A minibinder for a DUF493 domain-containing protein

Our target is a DUF493 domain-containing protein from Verrucomicrobiota: MSEDKSIESFKSALNDNHDWPCPYTFKFIVPVDSAQEVLSHFDVAPICERPSKSGRFISYTLEMTVTSAEHVLSLYGRVSHIKGVITL

We start from this helical minibinder of 63 residues: MSEKEKQEVLRMLRKLYDTVVSIAVSMIRNNKGLSEKEKAQEIEDAHFIYDLAQEMAEDILNQ

Co-folded model of the target and the binder:
């Protein structure tokens, strides 16, 4: 129930601040071993890639047209369980 | 939120992330299982991760 309230608040904020469909920016920090799995969930190439000096982590920035708050949540849900991925 | 309040939150956010990074660095430096080269690498990765996480959080706050 509390998870549902937080999700509904996030949906409300997304809907209040965006006129769908619109461009939306996703940013991730991923371990290099997980990068291909994360990218497989998106139909677009990242517009920015910043590898760490060690080469063990990569920051990706993706921009894509998103059609709804539910679309944003679906994309976060697909990648949130992947080992070591950091989203906001 | 007023501009003054937003700048105070940003200052507190930066302070919190700096504290977290300092703790992570201390833990790496105290890890006797790592060579000095490995410690340097882990410290660079910690800064990469936490500095970018802070940047992302600040970008959201400024929207």
């Amino acid at each position: 129930m509390s998870e549902d309230k937080s999700i509904e608040s996030f949906k409300s904020a997304l809907n209040d601040n965006h006129d769908w469909p619109c461009p939306y920016t996703f940013k991730f920090i991923v371990p290099v071993d997980s990068a291909q799995e994360v990218l497989s969930h998106f139909d677009v190439a990242p517009i920015c890639e910043r590898p760490s000096k060690s080469g063990r982590f990569i920051s990706y920035t993706l921009e894509m047209t998103v059609t709804s708050a539910e679309h944003v949540l679906s994309l976060y849900g697909r990648v949130s369980h992947i080992k070591g991925v950091i989203t906001l | 939120m007023s501009e003054k309040e937003k700048q105070e939150v940003l200052r507190m956010l930066r302070k919190l992330y700096d504290t977290v990074v300092s703790i992570a660095v201390s833990m790496i430096r105290n890890n006797k299982g790592l060579s000095e080269k490995e410690k340097a690498q882990e410290i660079e990765d910690a800064h990469f991760i936490y500095d970018l996480a802070q940047e992302m959080a600040e970008d959201i706050l400024n929207q």

The site centres on the target's strands, which carry hydrophobic Ile29 and Phe57 alongside positively charged Lys27 and Arg50. Its loops add a polar stretch from Ser52 to Arg56, and hydrophobic Ile86 and Leu88. All structures and binding outcomes here are computed, with no experiment behind them. Each trial alters the binder that is the running best, and replacements carry forward only when they improve on it.

1. We begin with isoleucine in place of Phe48 and leucine in place of Met56, both in the binder's second helix. The starting design has no reliable pose, so we cannot say what either touches. Predicted affinity decreases. The variant's placement is also uncertain, and we cannot separate the two effects.

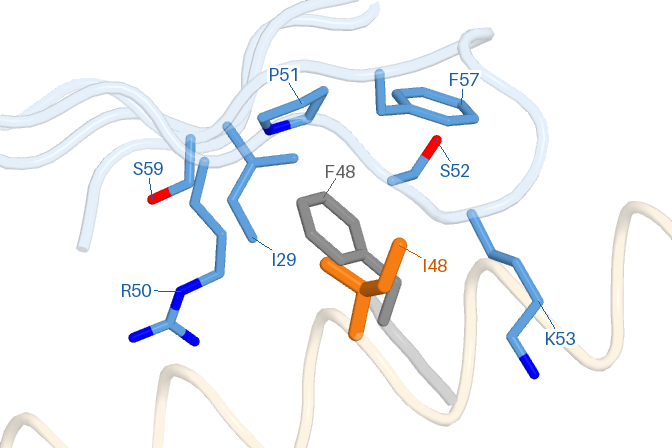
Isoleucine (orange) in place of Phe48 (gray), with target residues in blue, including Arg50, Pro51 and Phe57. The close-ups each come from a single predicted structure, whose polar contacts are dashed; the text goes by what most predictions agree on, which may be fewer bonds.

2. Next comes tyrosine in place of Glu55, on the same helix, its partners unknown. This is expected to reduce affinity. No clear pose emerges, though losing a negative charge may be costly at a site bearing lysine and arginine.

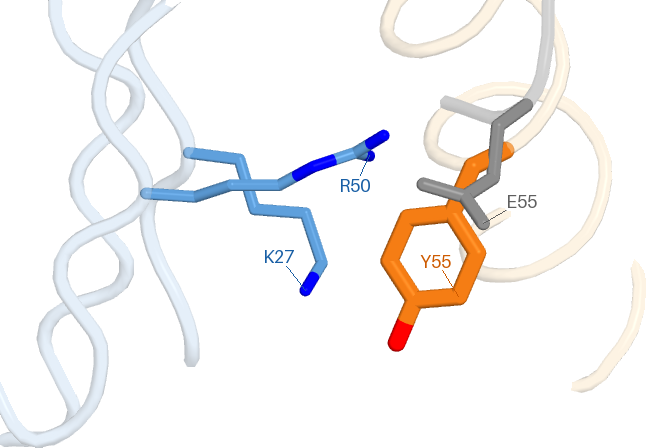
Tyrosine in place of Glu55, with target Lys27 and Arg50.

3. Earlier in that helix, we try glutamate in place of Gln41, whose contacts are also unresolved. Predicted affinity is essentially unchanged. The added charge leaves the pose unsettled, and glutamine stays.

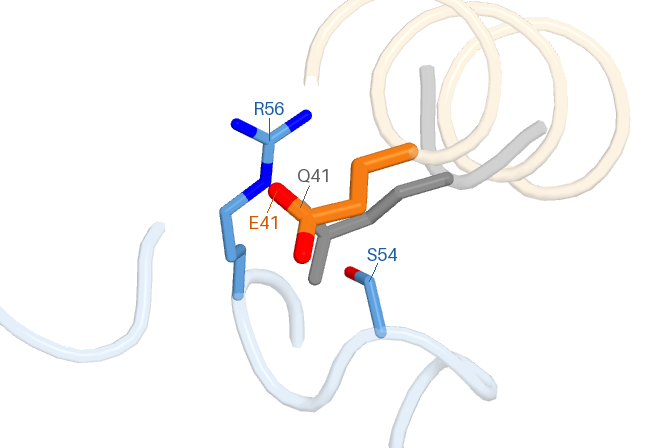
Glutamate in place of Gln41, with target Ser54 and Arg56.

4. Now we put proline in place of Glu44, another helical residue without assigned partners. Predicted affinity decreases. There are no dependable contacts to consult, but proline lacks a backbone amide hydrogen and may disturb the helix.

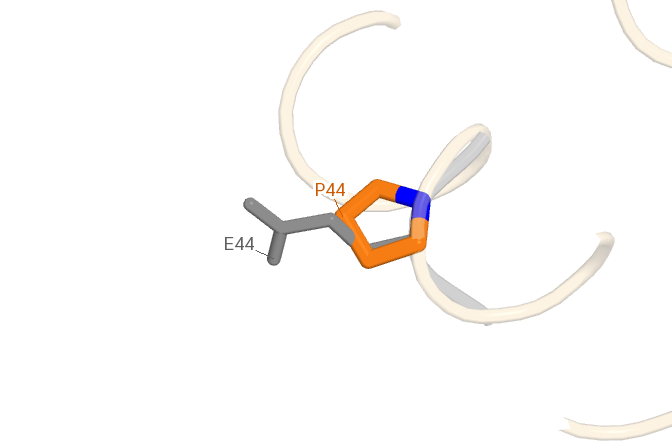
Proline in place of Glu44, with the old binder laid onto the new pose and no target residue close enough to draw.

5. One position along, we have histidine in place of Asp45, again with unknown contacts. The replacement is expected to reduce affinity. The pose stays uncertain, so the lost negative charge is only a possible cause.

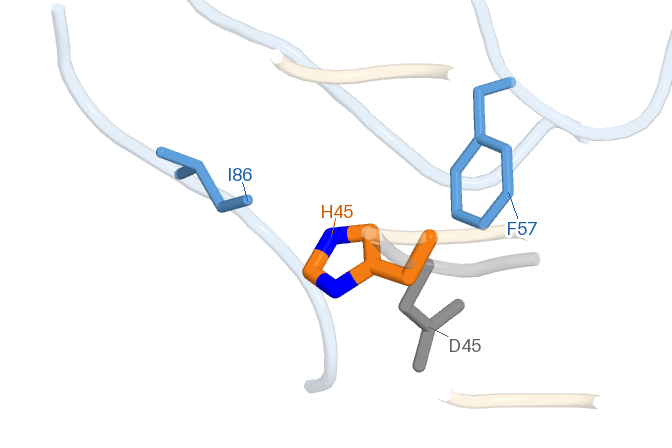
Histidine in place of Asp45, with target Phe57 and Ile86 and the old binder overlaid on the new pose.

6. Still without a pose to read, we try tryptophan in place of Glu55. Predicted affinity decreases, and the placement remains unclear. Two aromatic residues have now fared worse than glutamate here, suggesting that bulk cannot stand in for it.

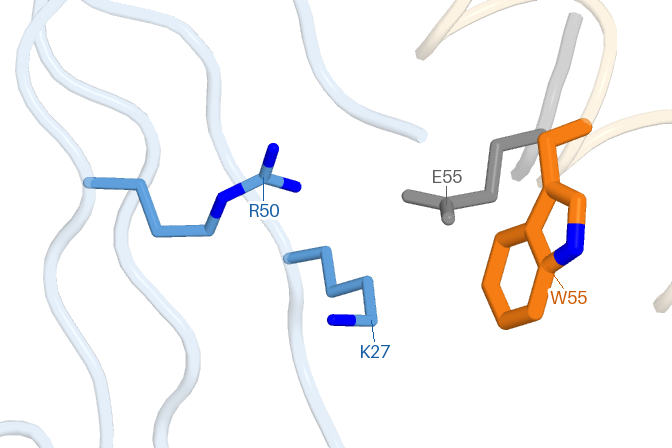
Tryptophan in place of Glu55, with target Lys27 and Arg50.

7. This trial puts tryptophan in place of both Asp45 and Leu52, two helical turns apart and neither with known partners. Together they are expected to reduce affinity. No trustworthy contacts explain why, and either large ring could be responsible.

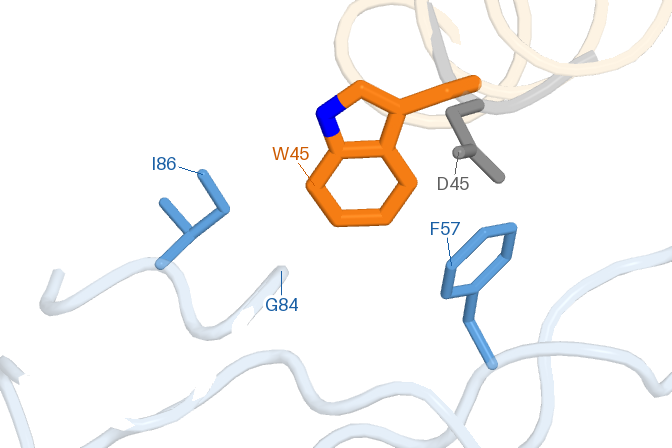
Tryptophan in place of Asp45, with target Phe57, Gly84 and Ile86 and the old binder overlaid on the new pose.

8. Consider tyrosine in place of Phe48, adding a hydroxyl to a ring whose surroundings are unresolved. Predicted affinity increases, and this becomes the running best. We now have a credible pose: Tyr48 lies against the target's Pro51, Ser52 and Phe57 and hydrogen-bonds to the backbone of its Arg50 and Ser59. Those bonds plausibly help settle this version of the binder.

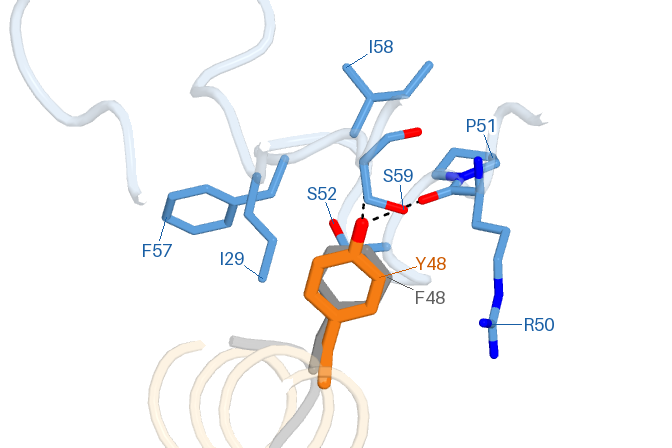
Tyrosine in place of Phe48, with target Arg50, Pro51, Ser52, Phe57 and Ser59.

9. We next put aspartate in place of Glu55, which in this pose forms a salt bridge with the target's Arg50. Predicted affinity decreases, and the pose becomes unreliable. Aspartate keeps the charge but is one carbon shorter, so this position probably needs reach as well as charge.

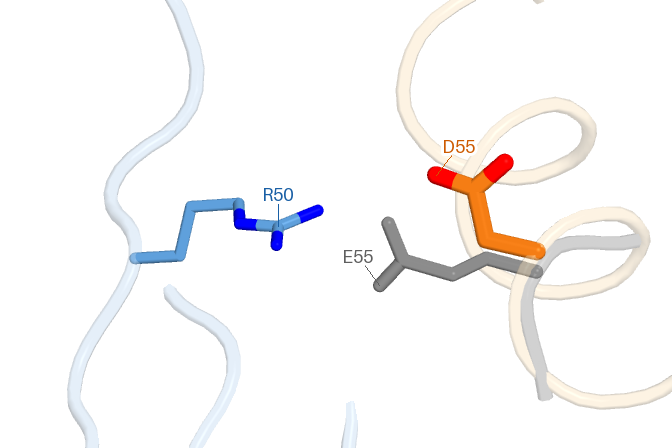
Aspartate in place of Glu55, with target Arg50.

10. Now take valine in place of Leu52, which rests on the target's Ile29 and Arg50. This is expected to enhance affinity, and we carry it forward. Valine touches the target's Lys27, Ile29 and Ser59. Elsewhere, binder Tyr48 gains a further hydrogen bond to target Ser59, while binder Glu55 and Met56 reach target Lys27 and Phe28, respectively. The smaller side chain may let the helix sit more snugly.

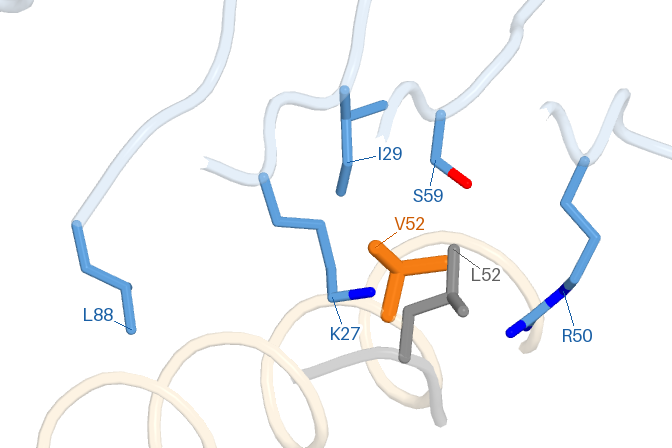
Valine in place of Leu52, with target Lys27, Ile29, Arg50 and Ser59.

11. Here we pair histidine in place of Glu42 with glutamine in place of Met56. The glutamate forms a salt bridge with target Arg56, and the methionine spans target Lys27, Phe28, Ile29 and Leu88. Predicted affinity decreases. Histidine offers Arg56 a hydrogen bond instead, glutamine retains only Lys27, and neighbouring contacts shift. Losing the charge pair, the hydrophobic packing or both could account for it.

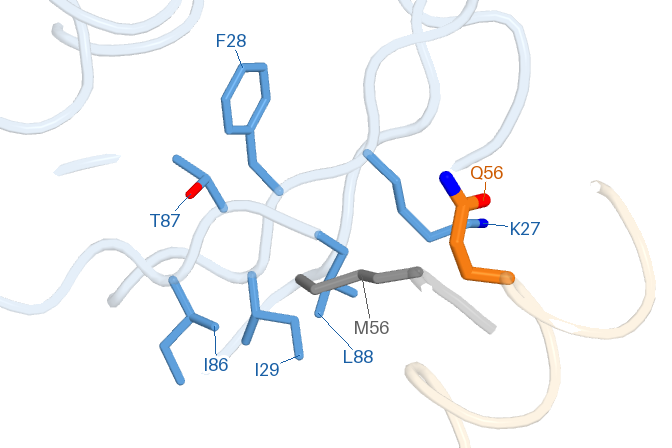
Glutamine in place of Met56, with target Lys27, Phe28, Ile29 and Leu88.

12. At that same patch, we try leucine in place of Met56 alone. Predicted affinity decreases sharply. Leucine keeps target Lys27 and Leu88 but misses Phe28 and Ile29, and binder Tyr48, Ile49 and Glu55 lose contacts too. Hydrophobicity alone seems insufficient: methionine's long, unbranched chain probably fits where leucine cannot.

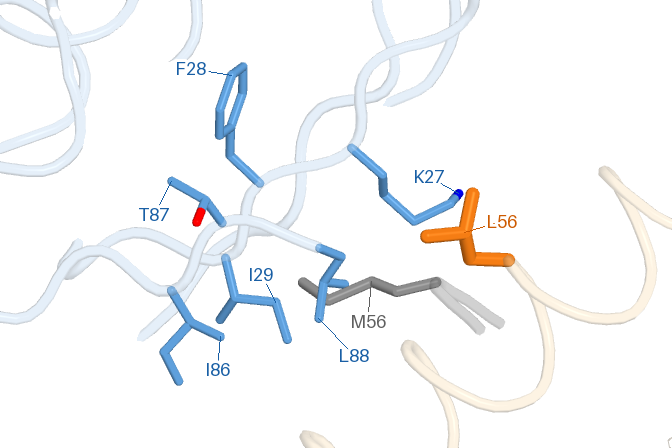
Leucine in place of Met56, with target Lys27, Phe28, Ile29 and Leu88.

13. Next is alanine in place of Ile49, which leans from the second helix onto the target's Phe57. This is expected to reduce affinity greatly. The binder can no longer be placed with confidence, suggesting that a methyl group is too small to maintain an important hydrophobic contact.

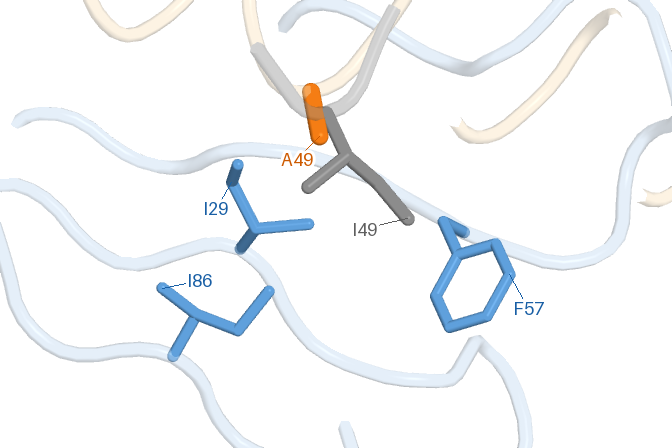
Alanine in place of Ile49, with target Ile29, Phe57 and Ile86.

14. We combine methionine in place of Tyr48 with tryptophan in place of Met56. The tyrosine packs and hydrogen-bonds around target Pro51 and Ser59, while Met56 covers the patch around target Phe28. Predicted affinity decreases steeply, and no dependable pose remains. Removing one ring may leave a gap and adding another may cause crowding, but we cannot apportion the loss.

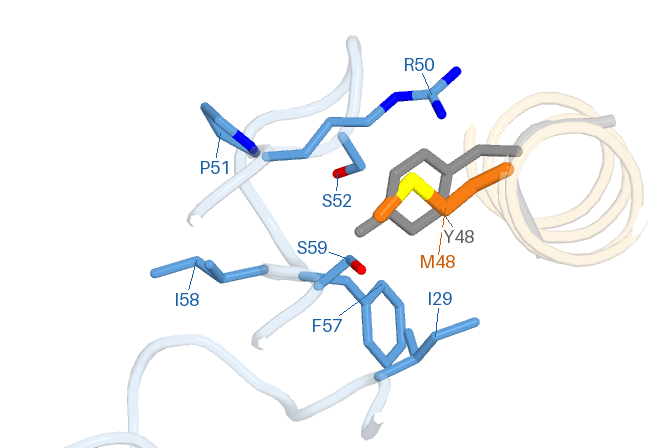
Methionine in place of Tyr48, with target Arg50, Pro51, Phe57 and Ser59.

15. At the binder's far end, we put tryptophan in place of Asp59 and methionine in place of Gln63. The aspartate forms a salt bridge with target Lys27; the terminal glutamine hydrogen-bonds with target His18 and Thr25 and touches Tyr24. The pair is expected to reduce affinity substantially. Tryptophan rests on target Thr25, methionine finds no lasting partner, and some packing elsewhere disappears. The lost polar interactions are a likely cause.

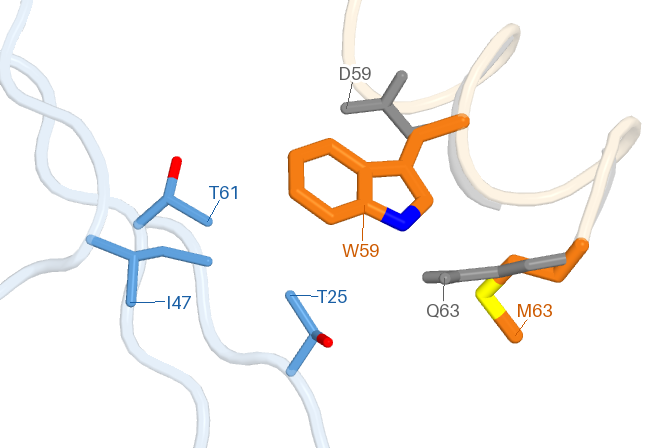
Tryptophan in place of Asp59 and methionine in place of Gln63, with target Thr25, Ile47 and Thr61 and the old binder overlaid on the new pose.

16. Now comes aspartate in place of Glu44, which lies against target Lys53 and forms a salt bridge with it. Predicted affinity holds about level, so glutamate stays. Aspartate only grazes the lysine, which suggests that this bridge contributes little.

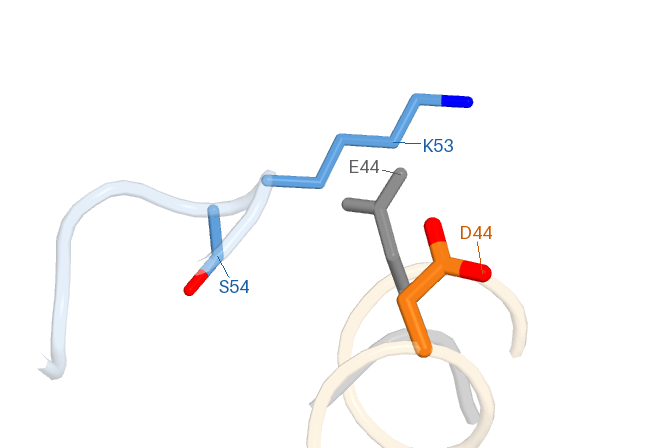
Aspartate in place of Glu44, with target Lys53 and Ser54.

17. We try phenylalanine in place of Tyr48 with alanine in place of Tyr50. The first tyrosine hydrogen-bonds to target Arg50 and Ser59; the second, on the same helix, has no consistent target contact. Predicted affinity increases, and both replacements join the running best. Phe48 packs against target Pro51, Ser52, Phe57 and Ser59 without those bonds, while Ala50 stays out of the interface. The hydroxyl appears dispensable in this setting, but the contacts do not explain the gain.

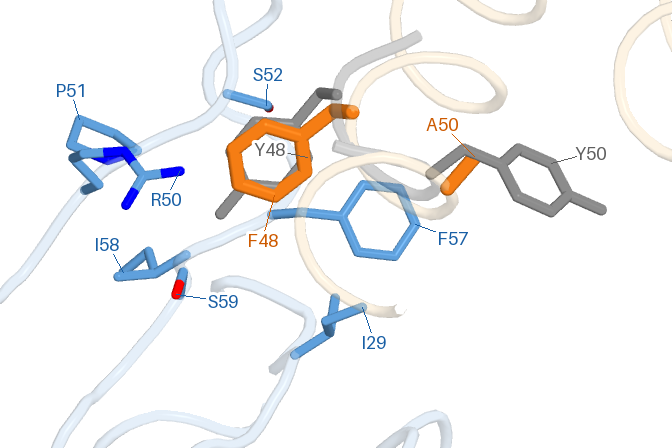
Phenylalanine in place of Tyr48 and alanine in place of Tyr50, with target Pro51, Ser52, Phe57 and Ser59.

18. Consider leucine in place of Tyr17, on the first helix, and isoleucine in place of Ala53, on the second. Both old residues just brush target Leu88, and the alanine also grazes Ile29. The pair is expected to enhance affinity, and we keep it. Leu17 makes no steady target contact, while Ile53 takes over target Ile86 from binder Ile49. The larger side chain at 53 may fill space better, though neither replacement is tested alone.

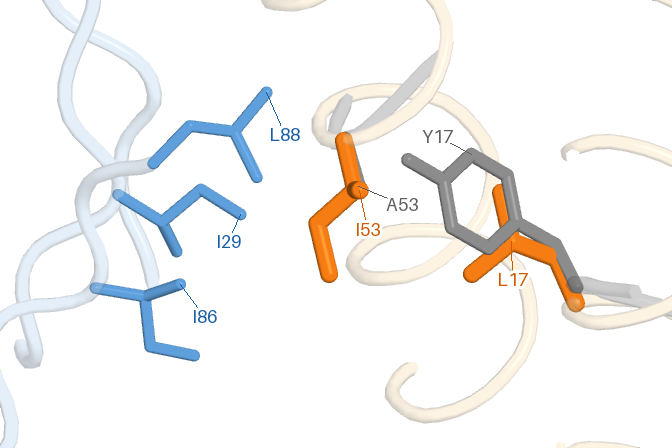
Leucine in place of Tyr17 and isoleucine in place of Ala53, with target Ile29, Ile86 and Leu88.

That gives us the overall best design, with a confidently modelled interface and far higher predicted affinity than the start. It carries Leu17, Ala50, Val52 and Ile53, with position 48 back at phenylalanine: MSEKEKQEVLRMLRKLLDTVVSIAVSMIRNNKGLSEKEKAQEIEDAHFIADVIQEMAEDILNQ

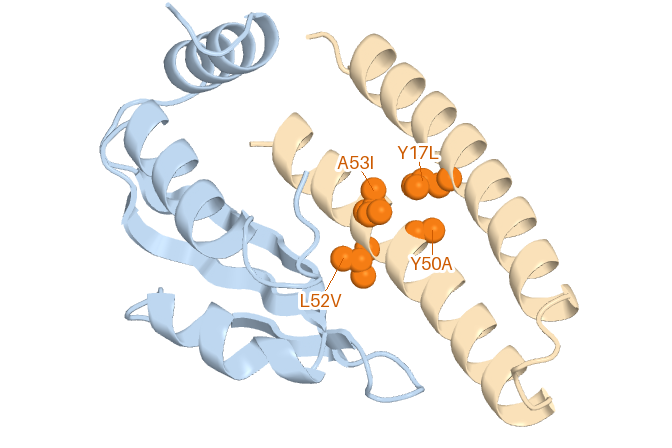
The final complex, with the target pale blue, the binder pale orange and side chains that differ from the start as orange spheres.

So what does this target want? The predictions favor one helix with a closely fitted hydrophobic centre. That means an aromatic ring at binder position 48 against target Pro51 and Phe57, isoleucine at 49, compact valine at 52, and flexible methionine at 56 reaching target Phe28 and Ile29. Isoleucine at 53 may also help.

Around this centre, they favor polar partners: binder Glu55 for target Arg50 and, on less direct evidence, binder Glu42 and Asp45 for target Arg56, binder Asp59 for target Lys27, and binder Gln63 for the backbone of target Thr25. They argue against proline at 44, trimming position 49 to alanine, a shorter acid or an aromatic ring at 55, and branched leucine at 56.